The target is a DUF3010 family protein from Vibrio.

Target sequence: MNWMLNNIQKENYKGRKMKVCGIEIKGNDAVVCFLQKEGESTVIIPSVKNKISVGKTGSAYDIRAFQDEFEQLMRTHGSITAIIKERQTKGKFAGGAMSFKIESAIQLIRSIDVHTVSIHQIKKCNQAVSPTVKFQNTDLKQYQEQAYVVANYGLFGDL

Starting binder sequence: SEERKKLEKKAEYYRRKMAELIEEIPQVKSEYEATYEELKALLKAGDPSNEAEIRKDIKELMILAELIEIDFQELEEAYEELREAEEKLAQ

A model of the two together, with the target as the first chain:
Amino acid sequence: MNWMLNNIQKENYKGRKMKVCGIEIKGNDAVVCFLQKEGESTVIIPSVKNKISVGKTGSAYDIRAFQDEFEQLMRTHGSITAIIKERQTKGKFAGGAMSFKIESAIQLIRSIDVHTVSIHQIKKCNQAVSPTVKFQNTDLKQYQEQAYVVANYGLFGDL
Amino acid sequence: SEERKKLEKKAEYYRRKMAELIEEIPQVKSEYEATYEELKALLKAGDPSNEAEIRKDIKELMILAELIEIDFQELEEAYEELREAEEKLAQ
């Protein structure tokens, strides 16, 4: 009995629409793109903001203001899943300190599920399941391309 | 014309894409080389306590090699798309 109920719940969950936020962190900015799955197609959800910036000082106040603003953006668009493009922590090409503070602020938002995904995972997923609309044919800003492909991973990739 | 504008936008997109890949590939190669040197050092040390890190490095090298391959596949596609768009614009 209980395994049957669990299986029915799993099948219903698989059939639900899913709405995700793809994130690329660049310097002081979290660049976002919201995608929704409709059947096997992807639909871009217009966002009231394409990026959220942390105040230049990076004080506790600035980081909390960023976190609150990010949480409100997720709530506004009805998304509980956020996917961050992974960056290197060491070496010549490592991300800057502020970028990891921004990442941490997002990860600490209790109302959402946050995942970090490698470039390799994103590229493999996008080779297998491309977005319905090629990026160059979207109305997204040029700087949103990575957030777009990350969001596509959020819809179709392993979390 | 509207068709010409679409072709110009497509060409600009793939020029940018190629430029991005040209910048990315050396970064992935650098990470591969650094990880390979780390693996060599761990193997030379011969310390059994390093087994987990050795296994991690081997897996990472496999992932980086596949990423380089994917980047070259994307570069080839971008080149072909750009060449096609530029050919049509020249007509």

Every structure and every effect on binding described here comes from computational prediction, and none has been measured.

What does Y13A + R16Q + E24Y + D71T do to the starting design? It brings a large predicted loss, and the variant cannot be placed on the target with confidence. On the binder's first helix, Tyr13 had rested against the target's Phe135, Gln136 and Glu145, hydrogen bonding to the last, while Arg16 lay against its Gln142. The binder's Glu24 and Asp71 both formed salt bridges with the target's Lys123. Removing a ring and two complementary charges could be costly, but the blame cannot be divided.

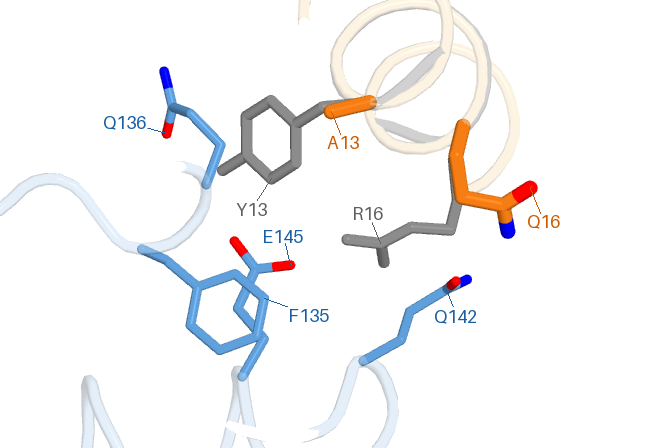
Y13A and R16Q laid onto the earlier pose near the target's Phe135, Gln136, Gln142 and Glu145, with old side chains gray, new ones orange and target residues blue. Dashes in these pictures mark polar contacts in a single prediction; only those that persist from model to model count as bonds in the text.

How does K17P + E31H + E66L + Q73Y fare? This is also a large predicted loss, with no reliable pose. All the replaced side chains made polar contacts with the target: Lys17 with Glu145, Glu31 with Gln88, Glu66 with His120 and Lys124, and Gln73 with Gln127. Leucine cannot supply a salt bridge, and proline may distort the first helix, though neither effect is isolated.

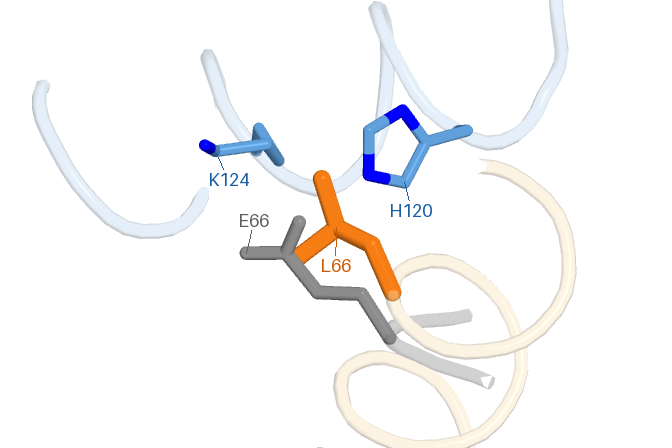
E66L laid onto the earlier pose, beside the target's His120 and Lys124.

Does E81A make a difference? The prediction is essentially unchanged, so the starting sequence remains the working design. Glu81, on the binder's second helix, only brushes the target's Lys134, and alanine makes no lasting contact. A backbone hydrogen bond appears between the binder's Gln27 and the target's Gln88, with no evident benefit.

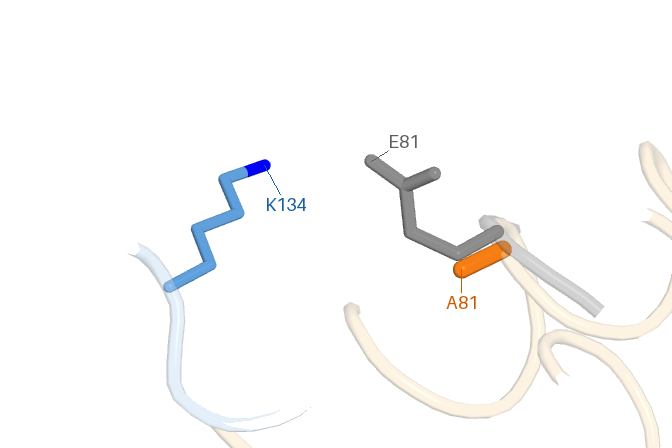
E81A and the target's Lys134.

What about Y13N + E24Q + E74Y? The predicted loss is large, and the binder's placement becomes uncertain. Asparagine lacks the reach and flat surface that Tyr13 offered the target's Phe135, Gln136 and Glu145. The other substitutions neutralize Glu24 and Glu74, both partners of the target's Lys123. As in the first round, the tyrosine and the acids go together, so either could be responsible.

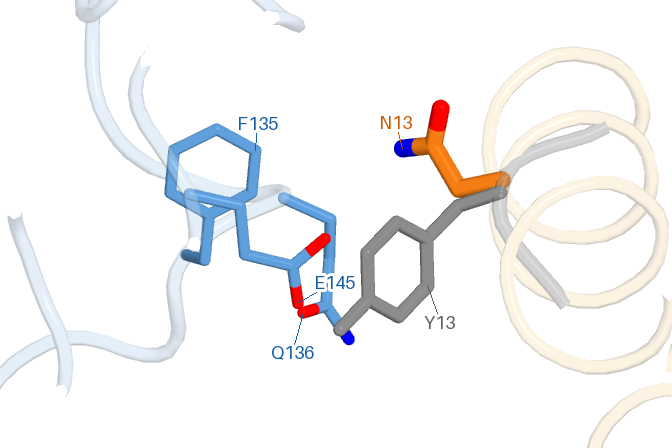
Y13N laid onto the earlier pose, near the target's Phe135, Gln136 and Glu145.

What happens with D71T alone? It gives a predicted gain and becomes the working design. The binder trades Asp71's salt bridge with the target's Lys123 for a glancing threonine contact. Elsewhere, its Gln27 backbone hydrogen bonds to the target's Gln88, its Glu31 settles against that same residue, and its Glu38 pairs with the target's Lys90. With Glu24 and Glu74 already serving Lys123, another acid may have been surplus. The result also suggests that the first round's loss came from its other substitutions.

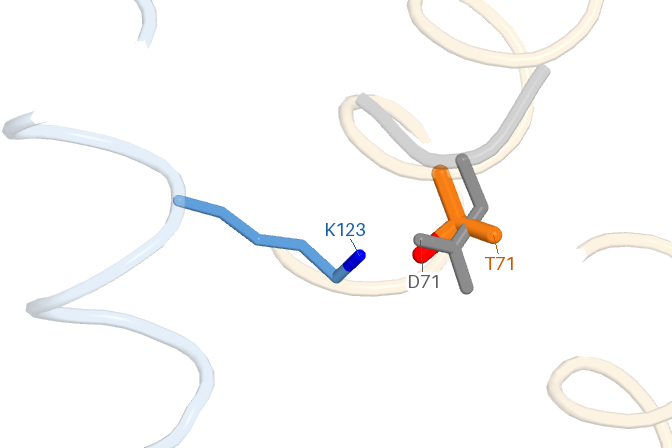
D71T beside the target's Lys123.

Where does E23L + P26D + E31Y + E66D lead? It leads to a predicted gain, and the whole set is carried forward. On the first helix, Leu23 newly grazes the target's Phe93, and Asp26 touches it as lightly as proline did. Tyr31 gives up glutamate's hydrogen bond to the target's Gln88 but still lies against it. On the second helix, the shorter Asp66 preserves the hydrogen bond to the target's His120 and the salt bridge to its Lys124. More nonpolar surface facing the target's loop may help, as may removing a helical proline, but no substitution can claim the credit.

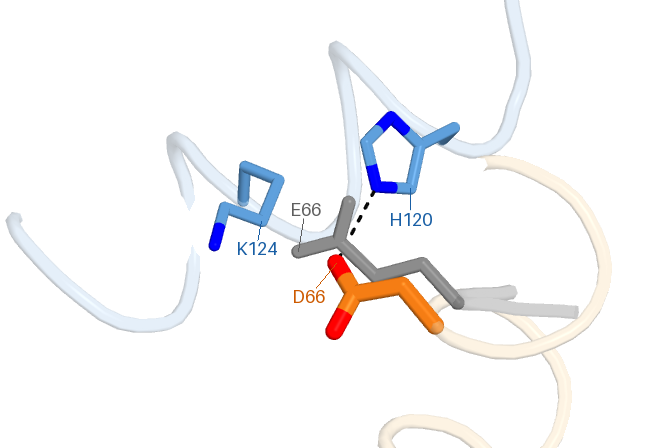
E66D with the target's His120 and Lys124.

How does the binder respond to Y13H + R16K + Q73M + E81L? The result is a large predicted loss. His13 lies against the target's Phe135 and Gln136 but lacks tyrosine's hydrogen bond to Glu145. Lys16 still rests on the target's Gln142 without arginine's hydrogen bond. Met73 cannot keep the bond to the target's Gln127, and Leu81 drops a salt bridge that Glu81 now makes with its Lys134. Similar shape or charge seems insufficient when these polar links disappear together.

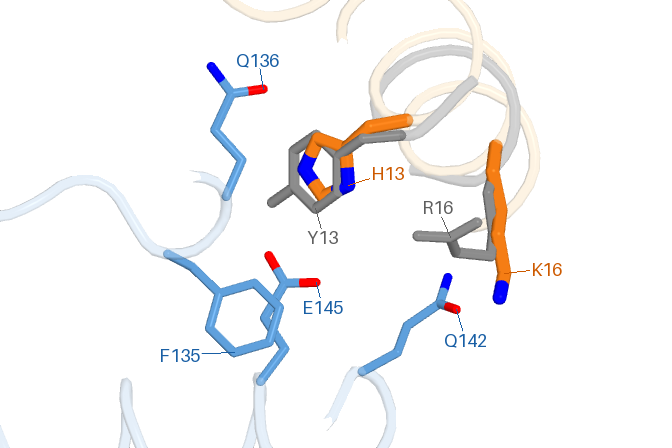
Y13H and R16K near the target's Phe135, Gln136, Gln142 and Glu145.

What is the effect of I70Y? By itself, it causes a large predicted loss. Ile70 sits on the second helix against the target's Lys123, Lys124 and Gln127. Tyrosine keeps those neighbors and reaches the target's His120 too, while the binder's Asp66 loses its salt bridge with Lys124. The ring probably crowds a spot where the two helices suit a compact side chain, so touching more of the target brings no benefit.

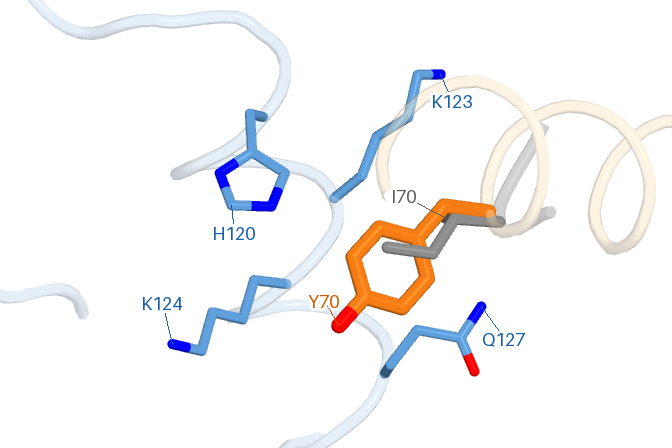
I70Y among the target's His120, Lys123, Lys124 and Gln127.

And E74M? A predicted loss follows. Methionine lies along the target's Lys123 as Glu74 did, but cannot form the salt bridge, and the binder's Glu81 also loses its pairing with the target's Lys134. Position 74 appears to need the charge itself, which distinguishes it from position 71, facing the same lysine.

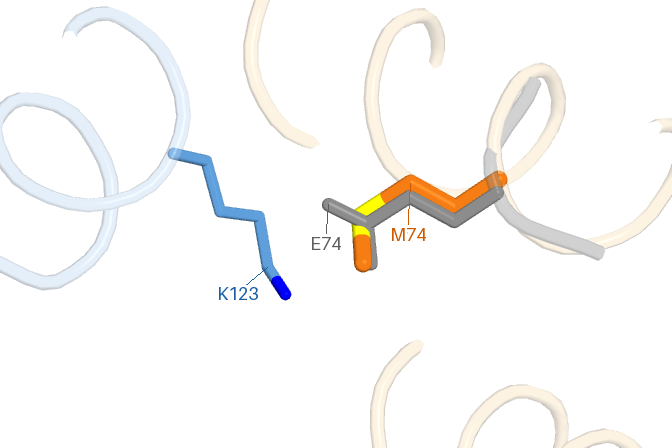
E74M beside the target's Lys123.

What comes of R16Y + I70Y + E81I? The combination is a large predicted loss. Tyr16 stays against the target's Gln142 without the hydrogen bond, and Ile81 loses the link to its Lys134. Tyr70 now hydrogen bonds to the target's Gln127, but the bridge from the binder's Asp66 to Lys124 again disappears. The binder's Asp26 closes on the target's Phe93, and its Glu20 no longer sits near the like-charged Glu145, yet neither compensates. I70Y is the likeliest cause, given its effect alone.

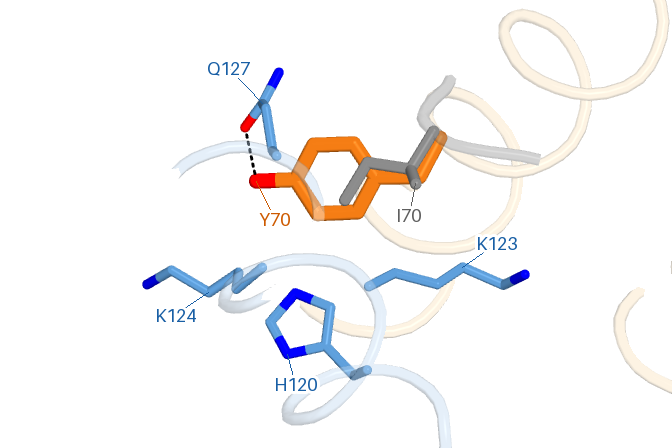
I70Y with the target's His120, Lys123, Lys124 and Gln127.

Does V28A + M62P change anything? It yields a predicted gain, and both substitutions enter the working design. Ala28 skims the target's Gln88 just as valine did, and position 62 makes no persistent contact as either methionine or proline. A hydrogen bond appears between the binder's Thr35 and the target's Lys90. These contacts do not really explain the gain, especially as proline usually strains a helix.

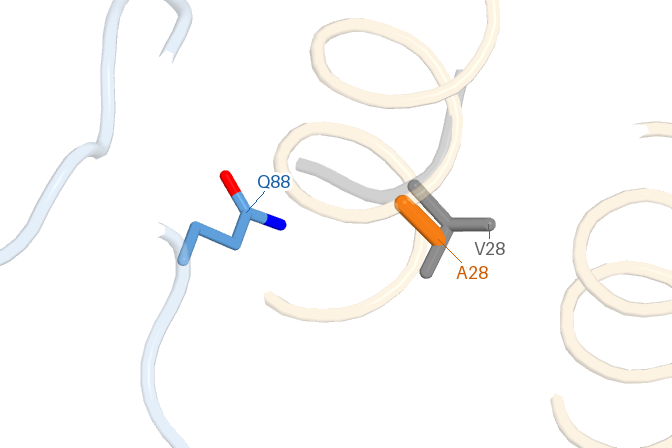
V28A near the target's Gln88.

How does K10D + E12K + Q73D turn out? The model predicts a gain, and this becomes the working design. Asp10 makes a faint new contact with the target's Gln136, Lys12 stays clear of the interface, and Asp73 gives up glutamine's hydrogen bond to the target's Gln127. Meanwhile, the binder's Lys9 bonds to the backbone of Gln136, and its Thr71 moves snugly against the target's Lys123. The benefit may be indirect, and the bond from position 73 looks dispensable.

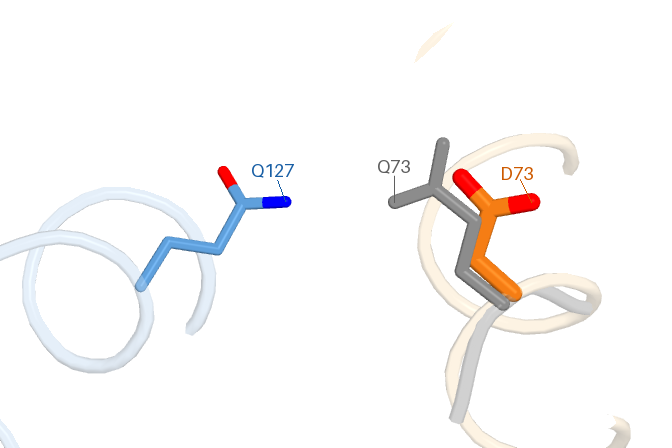
Q73D and the target's Gln127.

What follows from K17I + S30K + Y31E? Predicted binding suffers a large loss. Ile17 cannot keep lysine's salt bridge to the target's Glu145, and Lys30 leaves the target's Phe93, where serine had nestled. Tyr31 had come to lie on the target's Gln88 and Lys90, whereas glutamate scarcely reaches Gln88. The binder's Leu23 and Asp26 also slip off Phe93, and Lys9 loses its hydrogen bond. New contacts to the target's Gln127, Lys134 and Phe135 apparently cannot offset a first helix weakened toward both ends.

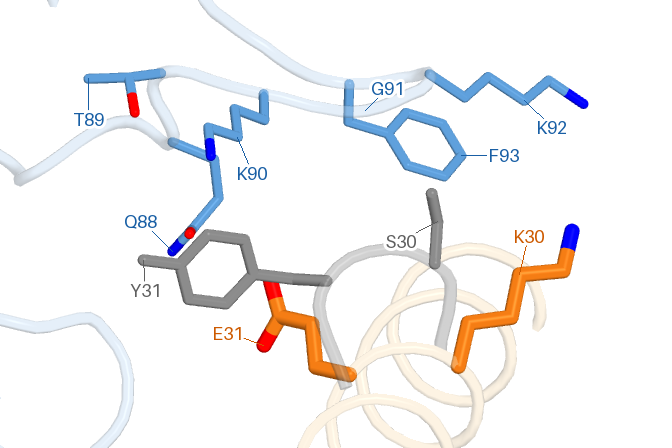
Y31E and S30K along the target's loop from Gln88 to Phe93.

Does K6R + L23V matter? There is no appreciable predicted change, and the pair is not kept. Arg6 loses lysine's faint contact with the target's Asn137, and the shorter Val23 no longer reaches its Phe93. At the target's Gln136, a hydrogen bond from the binder's Asp10 replaces the one from Lys9. Leucine's contact with Phe93 therefore seems optional, at least in this pairing.

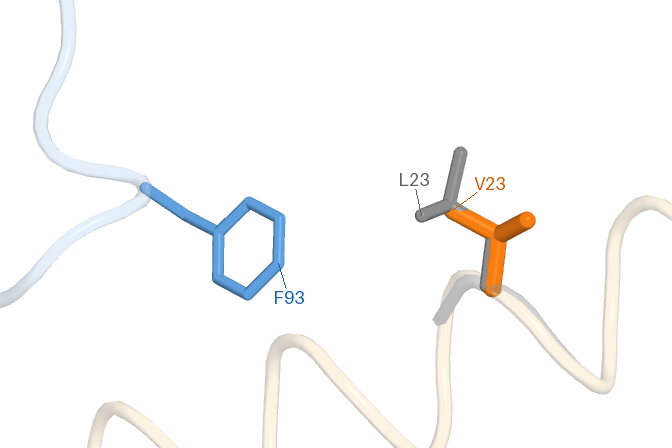
L23V near the target's Phe93.

What does E24P + Y31R + D57E + L67T do? It produces a large predicted loss and leaves no trustworthy pose. Proline removes Glu24's salt bridge to the target's Lys123 and may bend the helix. Arginine puts a positive charge where Tyr31 lay on the target's Lys90, and Glu57 lengthens an acid already paired with that lysine. Threonine shrinks the hydrophobic surface that Leu67 pressed against the target's Ile119, His120 and Lys123. Any of these could contribute.

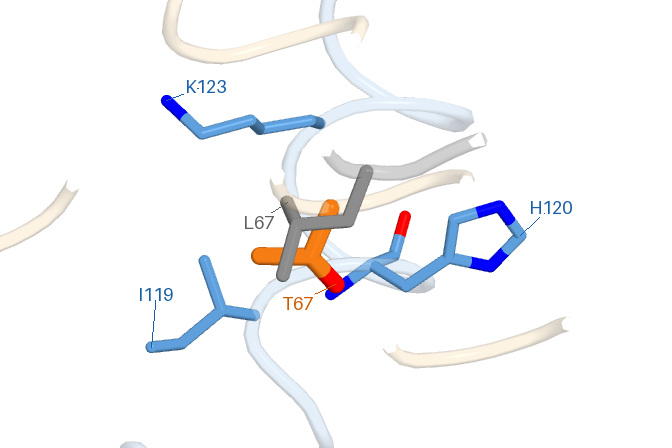
L67T laid onto the earlier pose, by the target's Ile119, His120 and Lys123.

How about L21A + Y31F + E74R? The predicted loss is large, and the model cannot settle on a bound arrangement. Leu21 had only grazed the target's Lys123, and phenylalanine retains the ring that Tyr31 laid on its Gln88 and Lys90. Arg74, however, puts a positive charge where an acid paired with Lys123. That reversal is the main suspect, since merely neutralizing the position was unfavorable, though the other substitutions are not cleared.

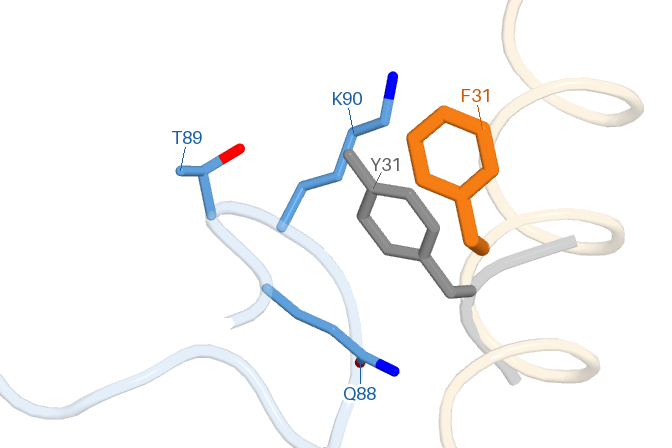
Y31F laid onto the earlier pose, near the target's Gln88, Thr89 and Lys90.

What is the outcome of K9T + Q27L + A34S + L67M? It is a predicted loss. Thr9 drops the hydrogen bond to the target's Gln136 backbone, although the binder's Asp10 picks up a bond to that residue. Met67 keeps leucine's neighbors on the target, Ile119, His120 and Lys123. Leu27 stays on the target's Phe93 but loses the backbone bond to Gln88, while Ser34 leaves its Lys90. The binder's Leu23 and Asp26 also release Phe93, and Tyr31 releases Lys90, which points to a looser hold on the loop.

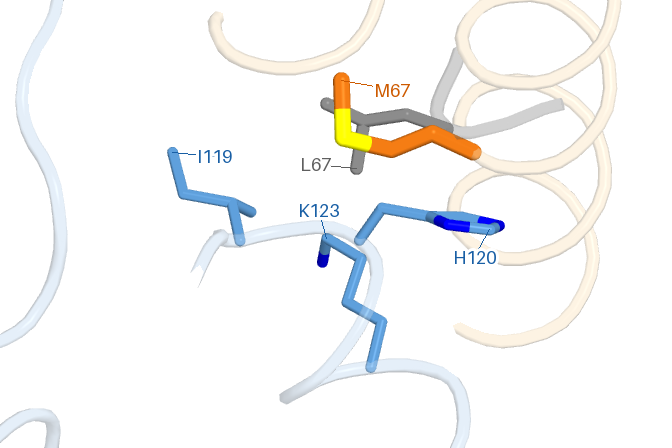
L67M against the target's Ile119, His120 and Lys123.

What does L23V + D57S + D66T bring? The prediction shows a large loss. Ser57 abandons the salt bridge to the target's Lys90, and Thr66 touches its His120 without aspartate's hydrogen bond. Val23 and the binder's Asp26 both come off the target's Phe93. Because L23V was tolerated alongside K6R, removing the acids is the more probable cause.

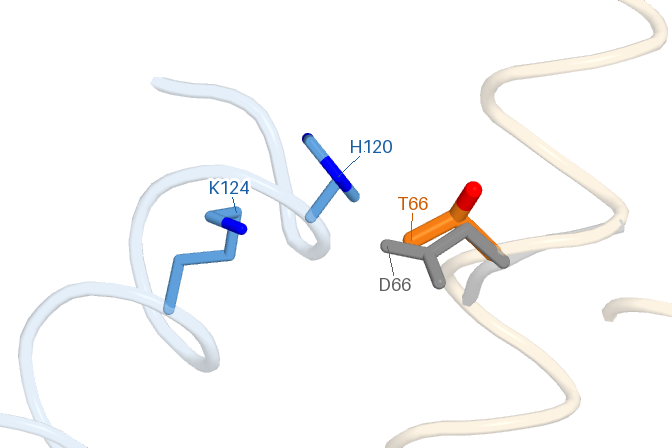
D66T near the target's His120 and Lys124.

The best design overall is the one reached with K10D + E12K + Q73D, which also carries D71T, E23L + P26D + E31Y + E66D and V28A + M62P. It shows a large predicted gain over the start, and its interface is modelled with confidence.

Final binder sequence: SEERKKLEKDAKYYRRKMAELILEIDQAKSYYEATYEELKALLKAGDPSNEAEIRKDIKELPILADLIEITFDELEEAYEELREAEEKLAQ

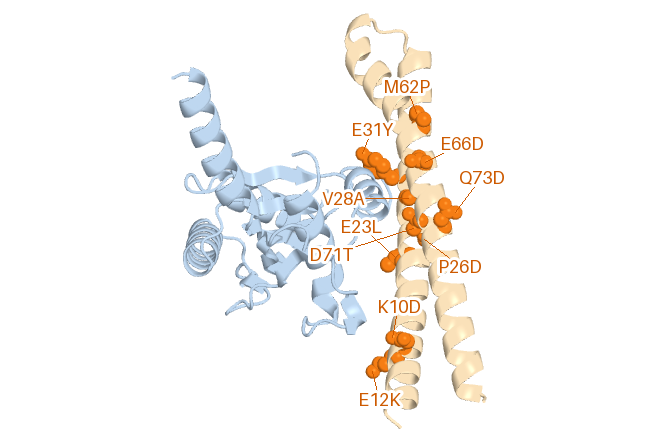
The final complex, with the target pale blue, the binder pale orange and the side chains that differ from the start shown as orange spheres.

Against the target's helix from Ile119 to Gln127, the predictions favor compact hydrophobic side chains flanked by well-placed acids. The binder's Ile63, Leu67 and Ile70 supply the packing, Glu24 and Glu74 pair with the target's Lys123, and Asp66 hydrogen bonds to its His120. Single substitutions give the firmest evidence, favoring isoleucine over tyrosine at 70, glutamate over methionine at 74, and threonine over aspartate at 71.

The other preferences rest on grouped changes and modelled contacts. At the target's loop, the predictions favor the binder's Gln27 and Ser30 against Phe93, Tyr31 across Gln88 and Lys90, and the small Ala34 with the acids Glu38 and Asp57 around Lys90. At the other end of the site, they favor Tyr13 and Lys17 facing the target's Glu145, Arg16 bonding to its Gln142, and hydrogen bond donors such as Tyr14 at its Gln136. Binder positions 23, 73 and 81 look more forgiving.

The predictions argue against a bulky ring at binder position 70, positive charges facing the target's Lys90 or Lys123, and stripping several polar contacts at once.